Shaping a minibinder for a Streptomyces AMP-binding protein

The surface this binder covers is a short beta strand flanked by helices and loops, with hydrophobic and charged side chains close together. It belongs to an AMP-binding protein from Streptomyces sp. B146.

Target sequence, possibly a single domain: MWELCREREIQRVFLPPVALRRLADLTVEFGILPGALREVAVAGEALHITPAIRELFGRLPAARLHNHYGPAETHVAVAHTLTGPPRSWPDLPPIGRPLPGMTAQVVPRAEGGELWLTGVGLAHGYVHDPQQTQERFRSILVEGRAGDLVRERTDGALEYVGRADGQLKIRGYRVAAS

Starting minibinder, 71 residues: SDDDEEVEEVSEDDLEVRELAQERLRQYGIHVPEENLQIFRYRFRDSEGFEVYLVVDKKNKTLYLLIVPKQ

Predicted structure:
């Protein structure tokens, strides 16, 4: 995969965290690196920063890692960009802050709070390119409970705690595609 | 166990795979014109039971990794 990214001069990659972990393992084992990579966005499950992931991004100083969270696998409502040297990244990064046009409410619970989202979610492919987002934007109206428990950090970033129902999939939201 | 990884380009004539990729991109709210679309089958040790595609938008220099369960 990384060799293809090099050959095609790929600048942006969208993949699940499990795939990023395996590609980072390949970098450590075989030394294979993408050449032009600038943006890596992950979504669909919790992002765990492994030693291999730190090594990969240590070798790619021009690349940024984005942790995306949304009520559906295909769209983003909350995002966090990891900053600073990869050695300083937390093992479990926050999911971040609501994107422009999104409102997040945290309804208190025994452990953290239940996340409620309202607004317009963005397609993953356009989150970090505002001009291109306006041209190729597809949005989802998001309203209701995300089914996830979060905790707000003192700096305002949201941290994922778990599912409200103990399951992995989001429940209890309504979506109107445009 | 097999540690090899393979990247093989999907033929432009494989309309079934190209339509599958376009359907998945539509679910993500993404549109890639056919002239900019390049698709690769990606195989690695733990990919058994799944079809894994690398979907490239050549114009925007963007790659999407798509995982599809095998039939």
């Amino acid at each position: 995969m990384w060799e293809l990214c090099r050959e095609r001069e790929i600048q942006r990659v969208f993949l699940p965290p499990v795939a990023l972990r395996r590609l980072a393992d390949l970098t450590v084992e075989f030394g294979i690196l993408p050449g032009a990579l600038r943006e890596v966005a992950v979504a669909g499950e919790a992002l765990h920063i492994t030693p291999a992931i730190r090594e990969l991004f240590g070798r790619l100083p021009a690349a940024r890692l984005h942790n995306h969270y949304g009520p559906a696998e295909t769209h983003v409502a909350v995002a966090h960009t990891l900053t600073g040297p990869p050695r300083s990244w937390p093992d479990l990064p926050p999911i971040g802050r609501p994107l422009p046009g999104m409102t997040a409410q945290v309804v208190p619970r025994a452990e953290g709070g239940e996340l409620w989202l309202t607004g317009v979610g963005l397609a993953h492919g356009y989150v970090h390119d505002p001009q291109q987002t306006q041209e190729r934007f597809r949005s989802i109206l998001v309203e209701g409970r995300a089914g996830d428990l979060v905790r707000e950090r003192t700096d305002g970033a949201l941290e994922y705690v778990g599912r409200a129902d103990g399951q992995l999939k989001i429940r209890g939201y309504r979506v109107a595609a445009s | 166990s097999d540690d090899d990884e393979e990247v093989e380009e999907v033929s432009e004539d494989d309309l079934e795979v190209r339509e599958l990729a376009q359907e998945r991109l539509r679910q993500y709210g993404i549109h890639v014109p056919e002239e900019n679309l390049q698709i690769f089958r990606y195989r690695f040790r733990d990919s058994e039971g799944f079809e894994v595609y690398l979907v490239v938008d050549k114009k925007n220099k963007t790659l999407y990794l798509l995982i599809v369960p095998k039939q």

At the start, binder residues 61 to 65 pair backbone to backbone with target Gln11 to Phe14. All structures and binding effects here, however believable, are computed rather than measured. Each variant makes changes to the current lead, the best binder so far.

What happens with Glu5 to Pro, Asn60 to Ser, Lys61 to Ser and Ile67 to Val?

Prediction: Computed binding goes down. Both serines keep their backbone hydrogen bonds, but position 61 loses its salt bridge to target Glu9 and position 60 its hydrogen bond to target Gln132. Serine may be too short to reach.

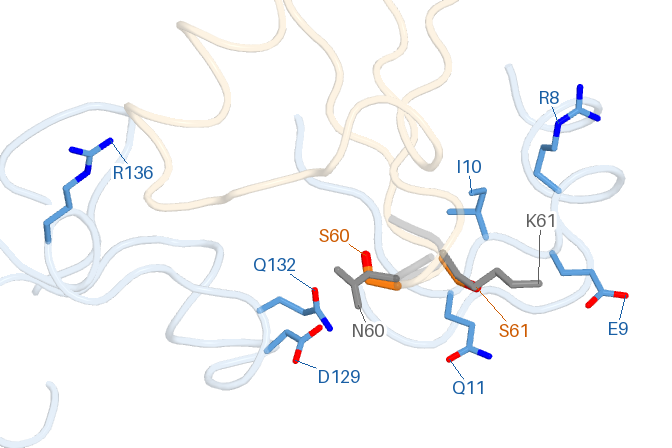
Lys61 to Ser and Asn60 to Ser, with old side chains gray, new ones orange and target residues, including Glu9 and Gln132, blue. Throughout, dashed lines are the polar contacts of just the one model drawn; the text goes by what most predictions agree on, which may be fewer bonds.

How do His31 to Phe, Leu54 to Tyr, Leu63 to Asp and Tyr64 to Arg fare?

Prediction: Binding is far weaker. Binder Leu63 lay against target Ile10 and Val13, whereas Asp63 has no stable partner and the binder docks differently. Burying a charge among those hydrophobic side chains is probably too costly.

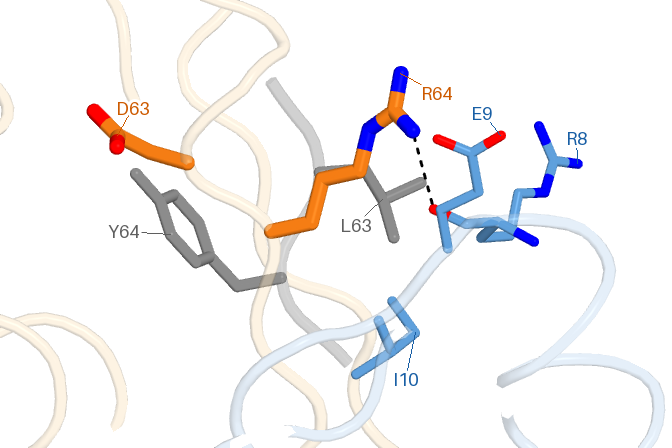
Leu63 to Asp and Tyr64 to Arg near target Arg8, Glu9 and Ile10, with the old binder overlaid on the new pose.

What about Gln38 to Glu, Phe44 to Ile and Leu54 to His?

Prediction: This variant is far inferior by the score. Binder Glu38 turns a hydrogen bond with target Arg8 into a salt bridge, but Ile44 loses contact with target Arg22. Binder His54 still meets target Met1 and Leu4, where a polar ring may fit poorly.

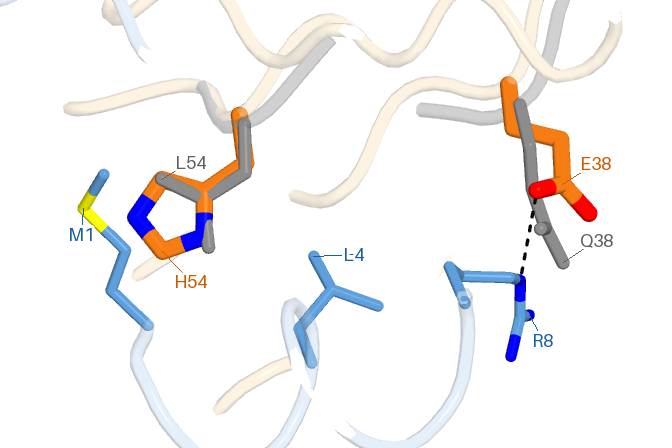
Leu54 to His and Gln38 to Glu beside target Met1, Leu4 and Arg8.

What follows from Gln27 to His, Gln38 to Tyr and Tyr42 to Leu?

Prediction: These changes are expected to reduce affinity sharply. Binder His27 settles against target Thr74, but position 38 gives up its hydrogen bond to target Arg8, and the smaller Leu42 no longer covers target Met1.

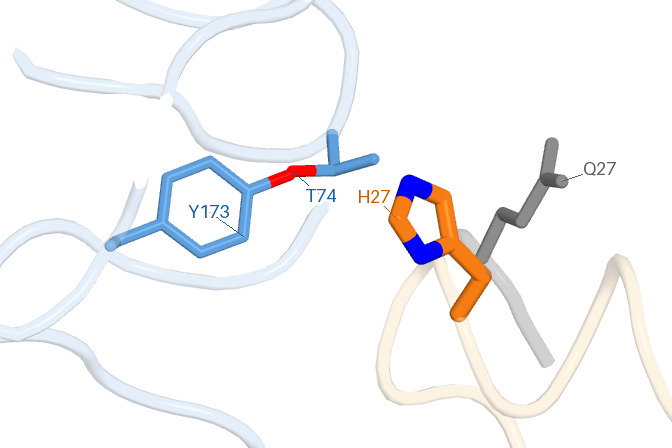
Gln27 to His with target Thr74 and Tyr173.

What do Asp3 to Tyr, Glu51 to Asn and Asn60 to Glu bring?

Prediction: Computed binding goes up, and this becomes the current lead. Binder Asp3 had no lasting contact, whereas Tyr3 rests on target Glu3, Phe30 and Ile32. Binder Glu60 trades a hydrogen bond to target Gln132 for salt bridges with target Arg12 and Arg136. Either gain could be responsible, while binder position 51 stays off the interface.

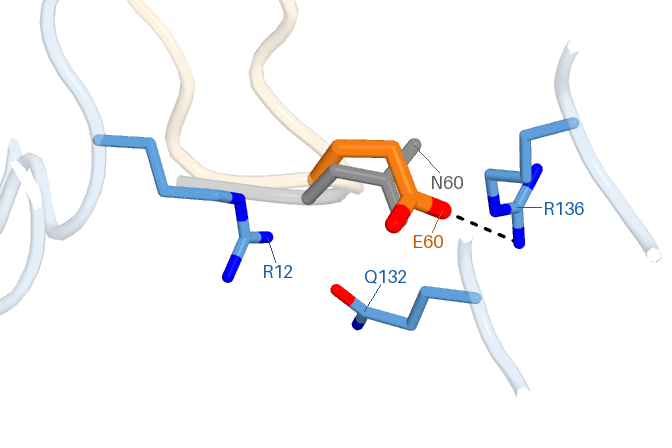
Asn60 to Glu among target Arg12, Gln132 and Arg136.

How does the current lead respond to Asp4 to Ser, Phe44 to Tyr, Leu54 to Phe and Leu65 to Phe?

Prediction: Binding is weaker. Binder Phe65 keeps leucine's contact with target Leu15 and adds Met1, Pro16 and Ala19. However, binder Tyr42 leaves target Met1 and binder Tyr3 leaves target Ile32, perhaps because the added rings crowd the interface.

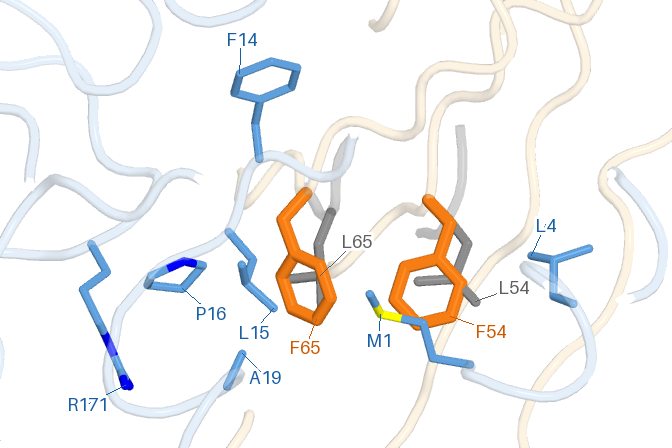
Leu65 to Phe and Leu54 to Phe near target Met1, Leu4, Leu15 and Pro16.

What comes of Tyr3 to Trp, Glu5 to Met, Lys61 to Gly and Thr62 to Ile?

Prediction: Computed binding drops steeply. Binder Trp3 misses the patch around target Phe30 that tyrosine covered. Binder Gly61 loses the salt bridge to target Glu9 and the backbone bond to target Arg12, consistent with glycine being a poor strand former.

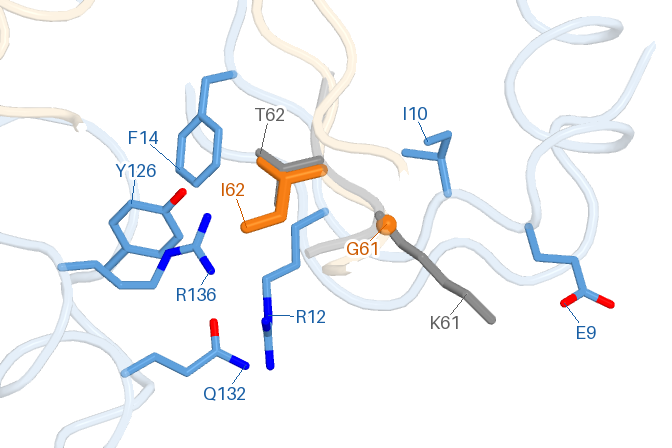
Lys61 to Gly and Thr62 to Ile beside target Glu9, Arg12 and Phe14.

And Phe40 to Tyr, Lys61 to Glu and Leu63 to Asp?

Prediction: Affinity is expected to fall greatly. The binder sits differently, and its positions 61 and 63 no longer pair with the target strand. Binder Asp63 instead forms a salt bridge with target Arg8, and Glu61 may be repelled by target Glu9.

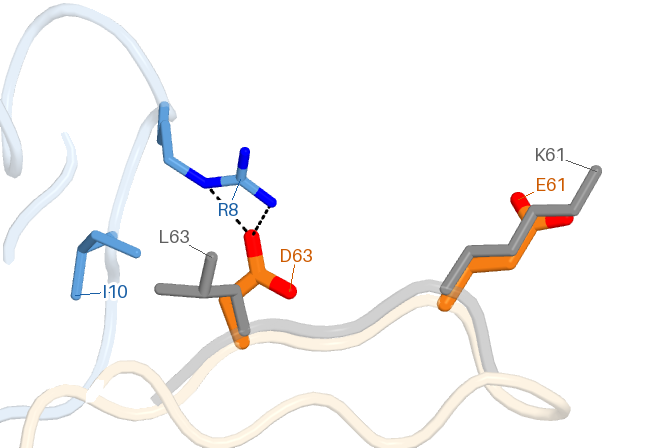
Leu63 to Asp and Lys61 to Glu near target Arg8 and Ile10, with the old binder overlaid on the new pose.

Where do Tyr28 to Leu, Lys59 to Leu, Glu60 to Lys and Leu63 to Phe take the design?

Prediction: It is far inferior by the score. The binder cannot be placed reliably, so its new contacts are unknown. Putting lysine where glutamate paired with target Arg12 and Arg136 plausibly causes repulsion.

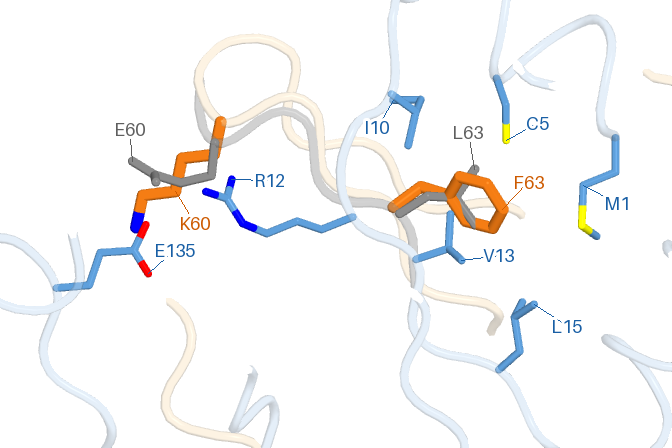
Leu63 to Phe and Glu60 to Lys with target Ile10, Arg12 and Val13.

What is the effect of Phe40 to Leu, Glu60 to Gln and Leu65 to Pro?

Prediction: Binding is much weaker. Neutral Gln60 forfeits the binder's salt bridges to target Arg12 and Arg136. Proline has no amide hydrogen, which likely explains the lost backbone bond to target Phe14. The binder shifts, and its Leu63 leaves target Ile10 and Val13.

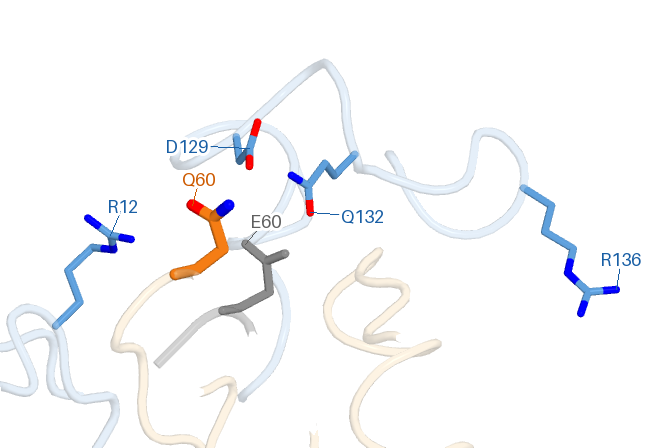
Glu60 to Gln near target Arg12, Asp129, Gln132 and Arg136.

What happens with Tyr28 to Gln, Asn36 to Asp, Phe44 to Val and Leu65 to Tyr?

Prediction: The variant is superior by the score and becomes the current lead. Binder Asp36 gains a salt bridge to target Arg136, and Tyr65 extends leucine's packing to target Met1, Pro16 and Ala19. Binder Val44 still meets target Arg22. Gln28 only grazes the surface that binder Tyr28 rested on, but nearby Gly29 and His31 gain backbone bonds to target Arg138 and Arg136. No single change can take the credit.

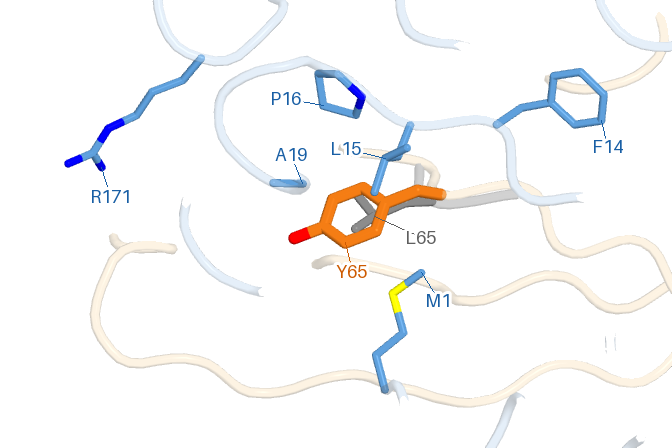
Leu65 to Tyr beside target Met1, Leu15, Pro16 and Ala19.

How about Gln27 to Arg, Phe40 to Tyr and Phe50 to Tyr?

Prediction: Computed binding is essentially unchanged, so the current lead stays. Binder Tyr40 remains on target Leu4 and gains a hydrogen bond to target Arg8 as binder Gln38 loses its own, possibly an even trade. Binder positions 27 and 50 make little or no contact either way.

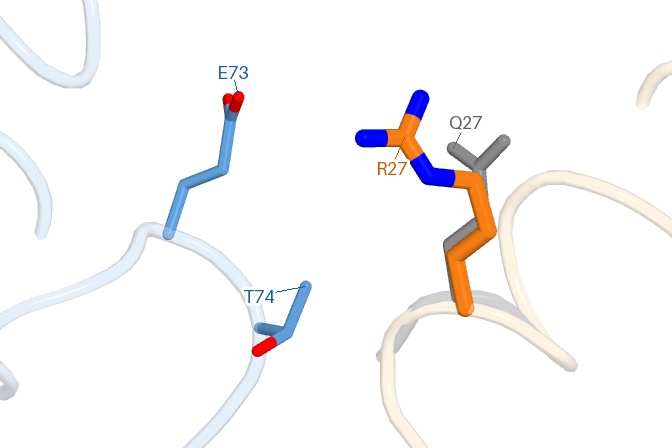
Gln27 to Arg near target Glu73 and Thr74.

What do Gly29 to Arg, Gln38 to Leu, Asp57 to Glu and Leu63 to Tyr do?

Prediction: They are expected to reduce affinity greatly. No trustworthy arrangement emerges, so contacts cannot explain the result. Binder Leu38 could not keep glutamine's hydrogen bond to target Arg8, and Tyr63 may be too large for leucine's place.

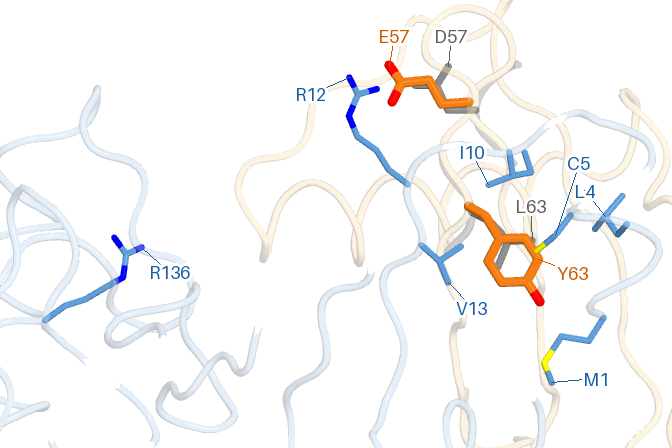
Leu63 to Tyr and Asp57 to Glu with target Ile10, Val13 and Arg136.

How do Phe40 to Lys, Leu54 to Tyr and Leu63 to Phe compare with the current lead?

Prediction: Binding is far weaker. Binder Phe63 keeps the strand pairing and adds contact with target Leu4 and Cys5. Yet binder Lys40 puts a charge against target Leu4, binder Tyr54 leaves that leucine, and binder Tyr3 loses target Phe30 and Ile32. These costs may outweigh the extra packing.

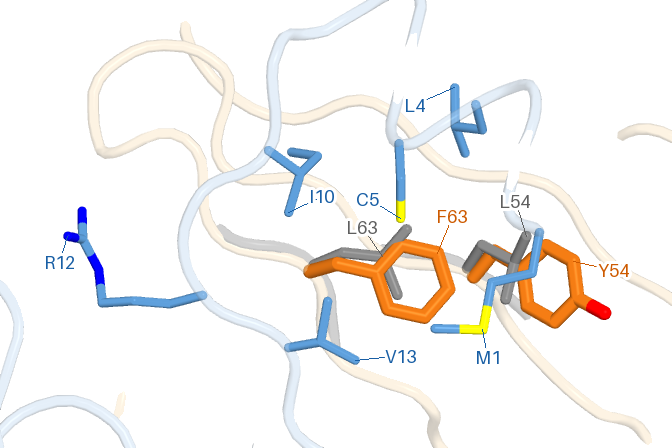
Leu63 to Phe and Leu54 to Tyr among target Met1, Leu4, Cys5 and Ile10.

What follows from Tyr3 to Ile, Tyr42 to Val, Asp46 to Gln and Tyr65 to Phe?

Prediction: Computed binding goes down sharply. Binder Phe65 keeps tyrosine's contacts, so the cause may lie elsewhere. Binder Ile3 retains only target Phe30, Val42 loses target Met1, and Gln46 loses a backbone hydrogen bond to target Arg171.

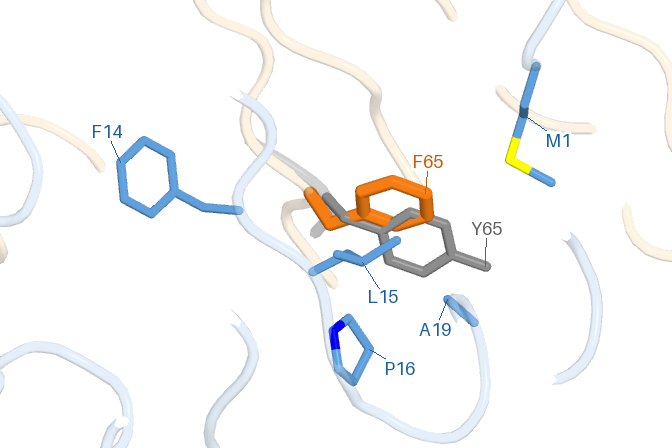
Tyr65 to Phe beside target Met1, Leu15, Pro16 and Ala19.

What about Tyr42 to Phe, Glu60 to Asp and Lys61 to Ile?

Prediction: The result is inferior by the score. Binder Phe42 still covers target Met1, but the shorter Asp60 pairs with target Arg12 instead of Arg136. Binder Ile61 holds the backbone pairing but cannot form lysine's salt bridge to target Glu9.

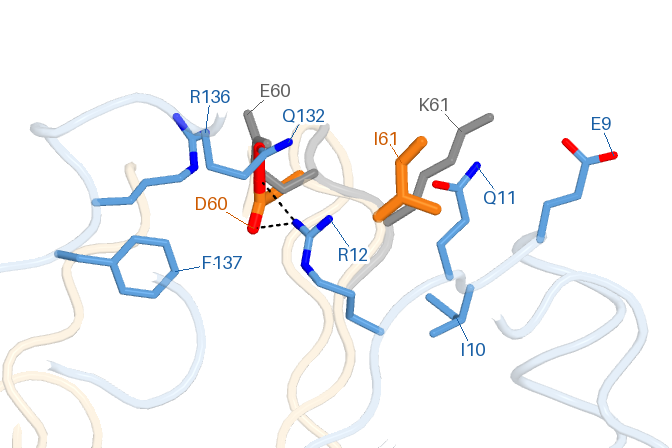
Lys61 to Ile and Glu60 to Asp near target Glu9, Arg12, Gln132 and Arg136.

And Leu54 to Ile, Glu60 to Ala and Leu63 to Phe?

Prediction: Binding is much weaker. Binder Ile54 keeps leucine's partners and Phe63 adds target Cys5, while Ala60 loses the salt bridge to target Arg136. The missing charge, a strained fit of the ring, or both could be responsible.

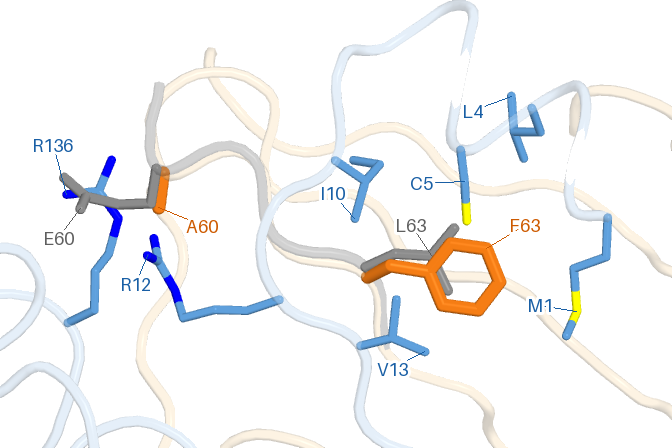
Leu63 to Phe and Glu60 to Ala with target Cys5, Ile10, Val13 and Arg136.

The best design overall carries Asp3 to Tyr, Tyr28 to Gln, Asn36 to Asp, Phe44 to Val, Glu51 to Asn, Asn60 to Glu and Leu65 to Tyr. Its predicted binding is far stronger than the starting binder's, and its interface is modelled with confidence.

Final sequence: SDYDEEVEEVSEDDLEVRELAQERLRQQGIHVPEEDLQIFRYRVRDSEGFNVYLVVDKKEKTLYYLIVPKQ

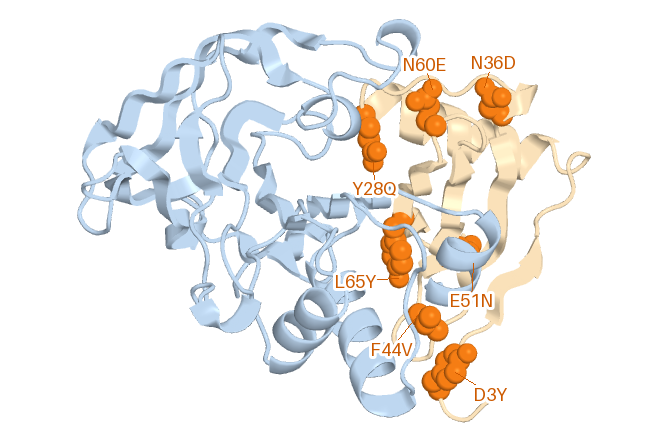
The final complex, with the target pale blue, the binder pale orange and side chains that differ from the start as orange spheres.

The predictions favor a binder whose residues 61 to 65 pair with the target strand, though grouped changes make each side-chain preference an inference. They favor lysine at 61 for target Glu9, leucine at 63 for target Ile10 and Val13, and tyrosine at 65 for target Pro16 and Ala19. Around that strand, they favor binder Glu60 and Asp36 facing target Arg136, binder Phe40, Tyr42 and Leu54 covering target Met1 and Leu4, binder Tyr3 on target Phe30 and Ile32, and a hydrogen-bond partner for target Arg8. They disfavor charge or aromatic bulk at binder position 63, glycine or proline in the pairing strand, loss of the acid at 60, and smaller aliphatic side chains at 3 and 42.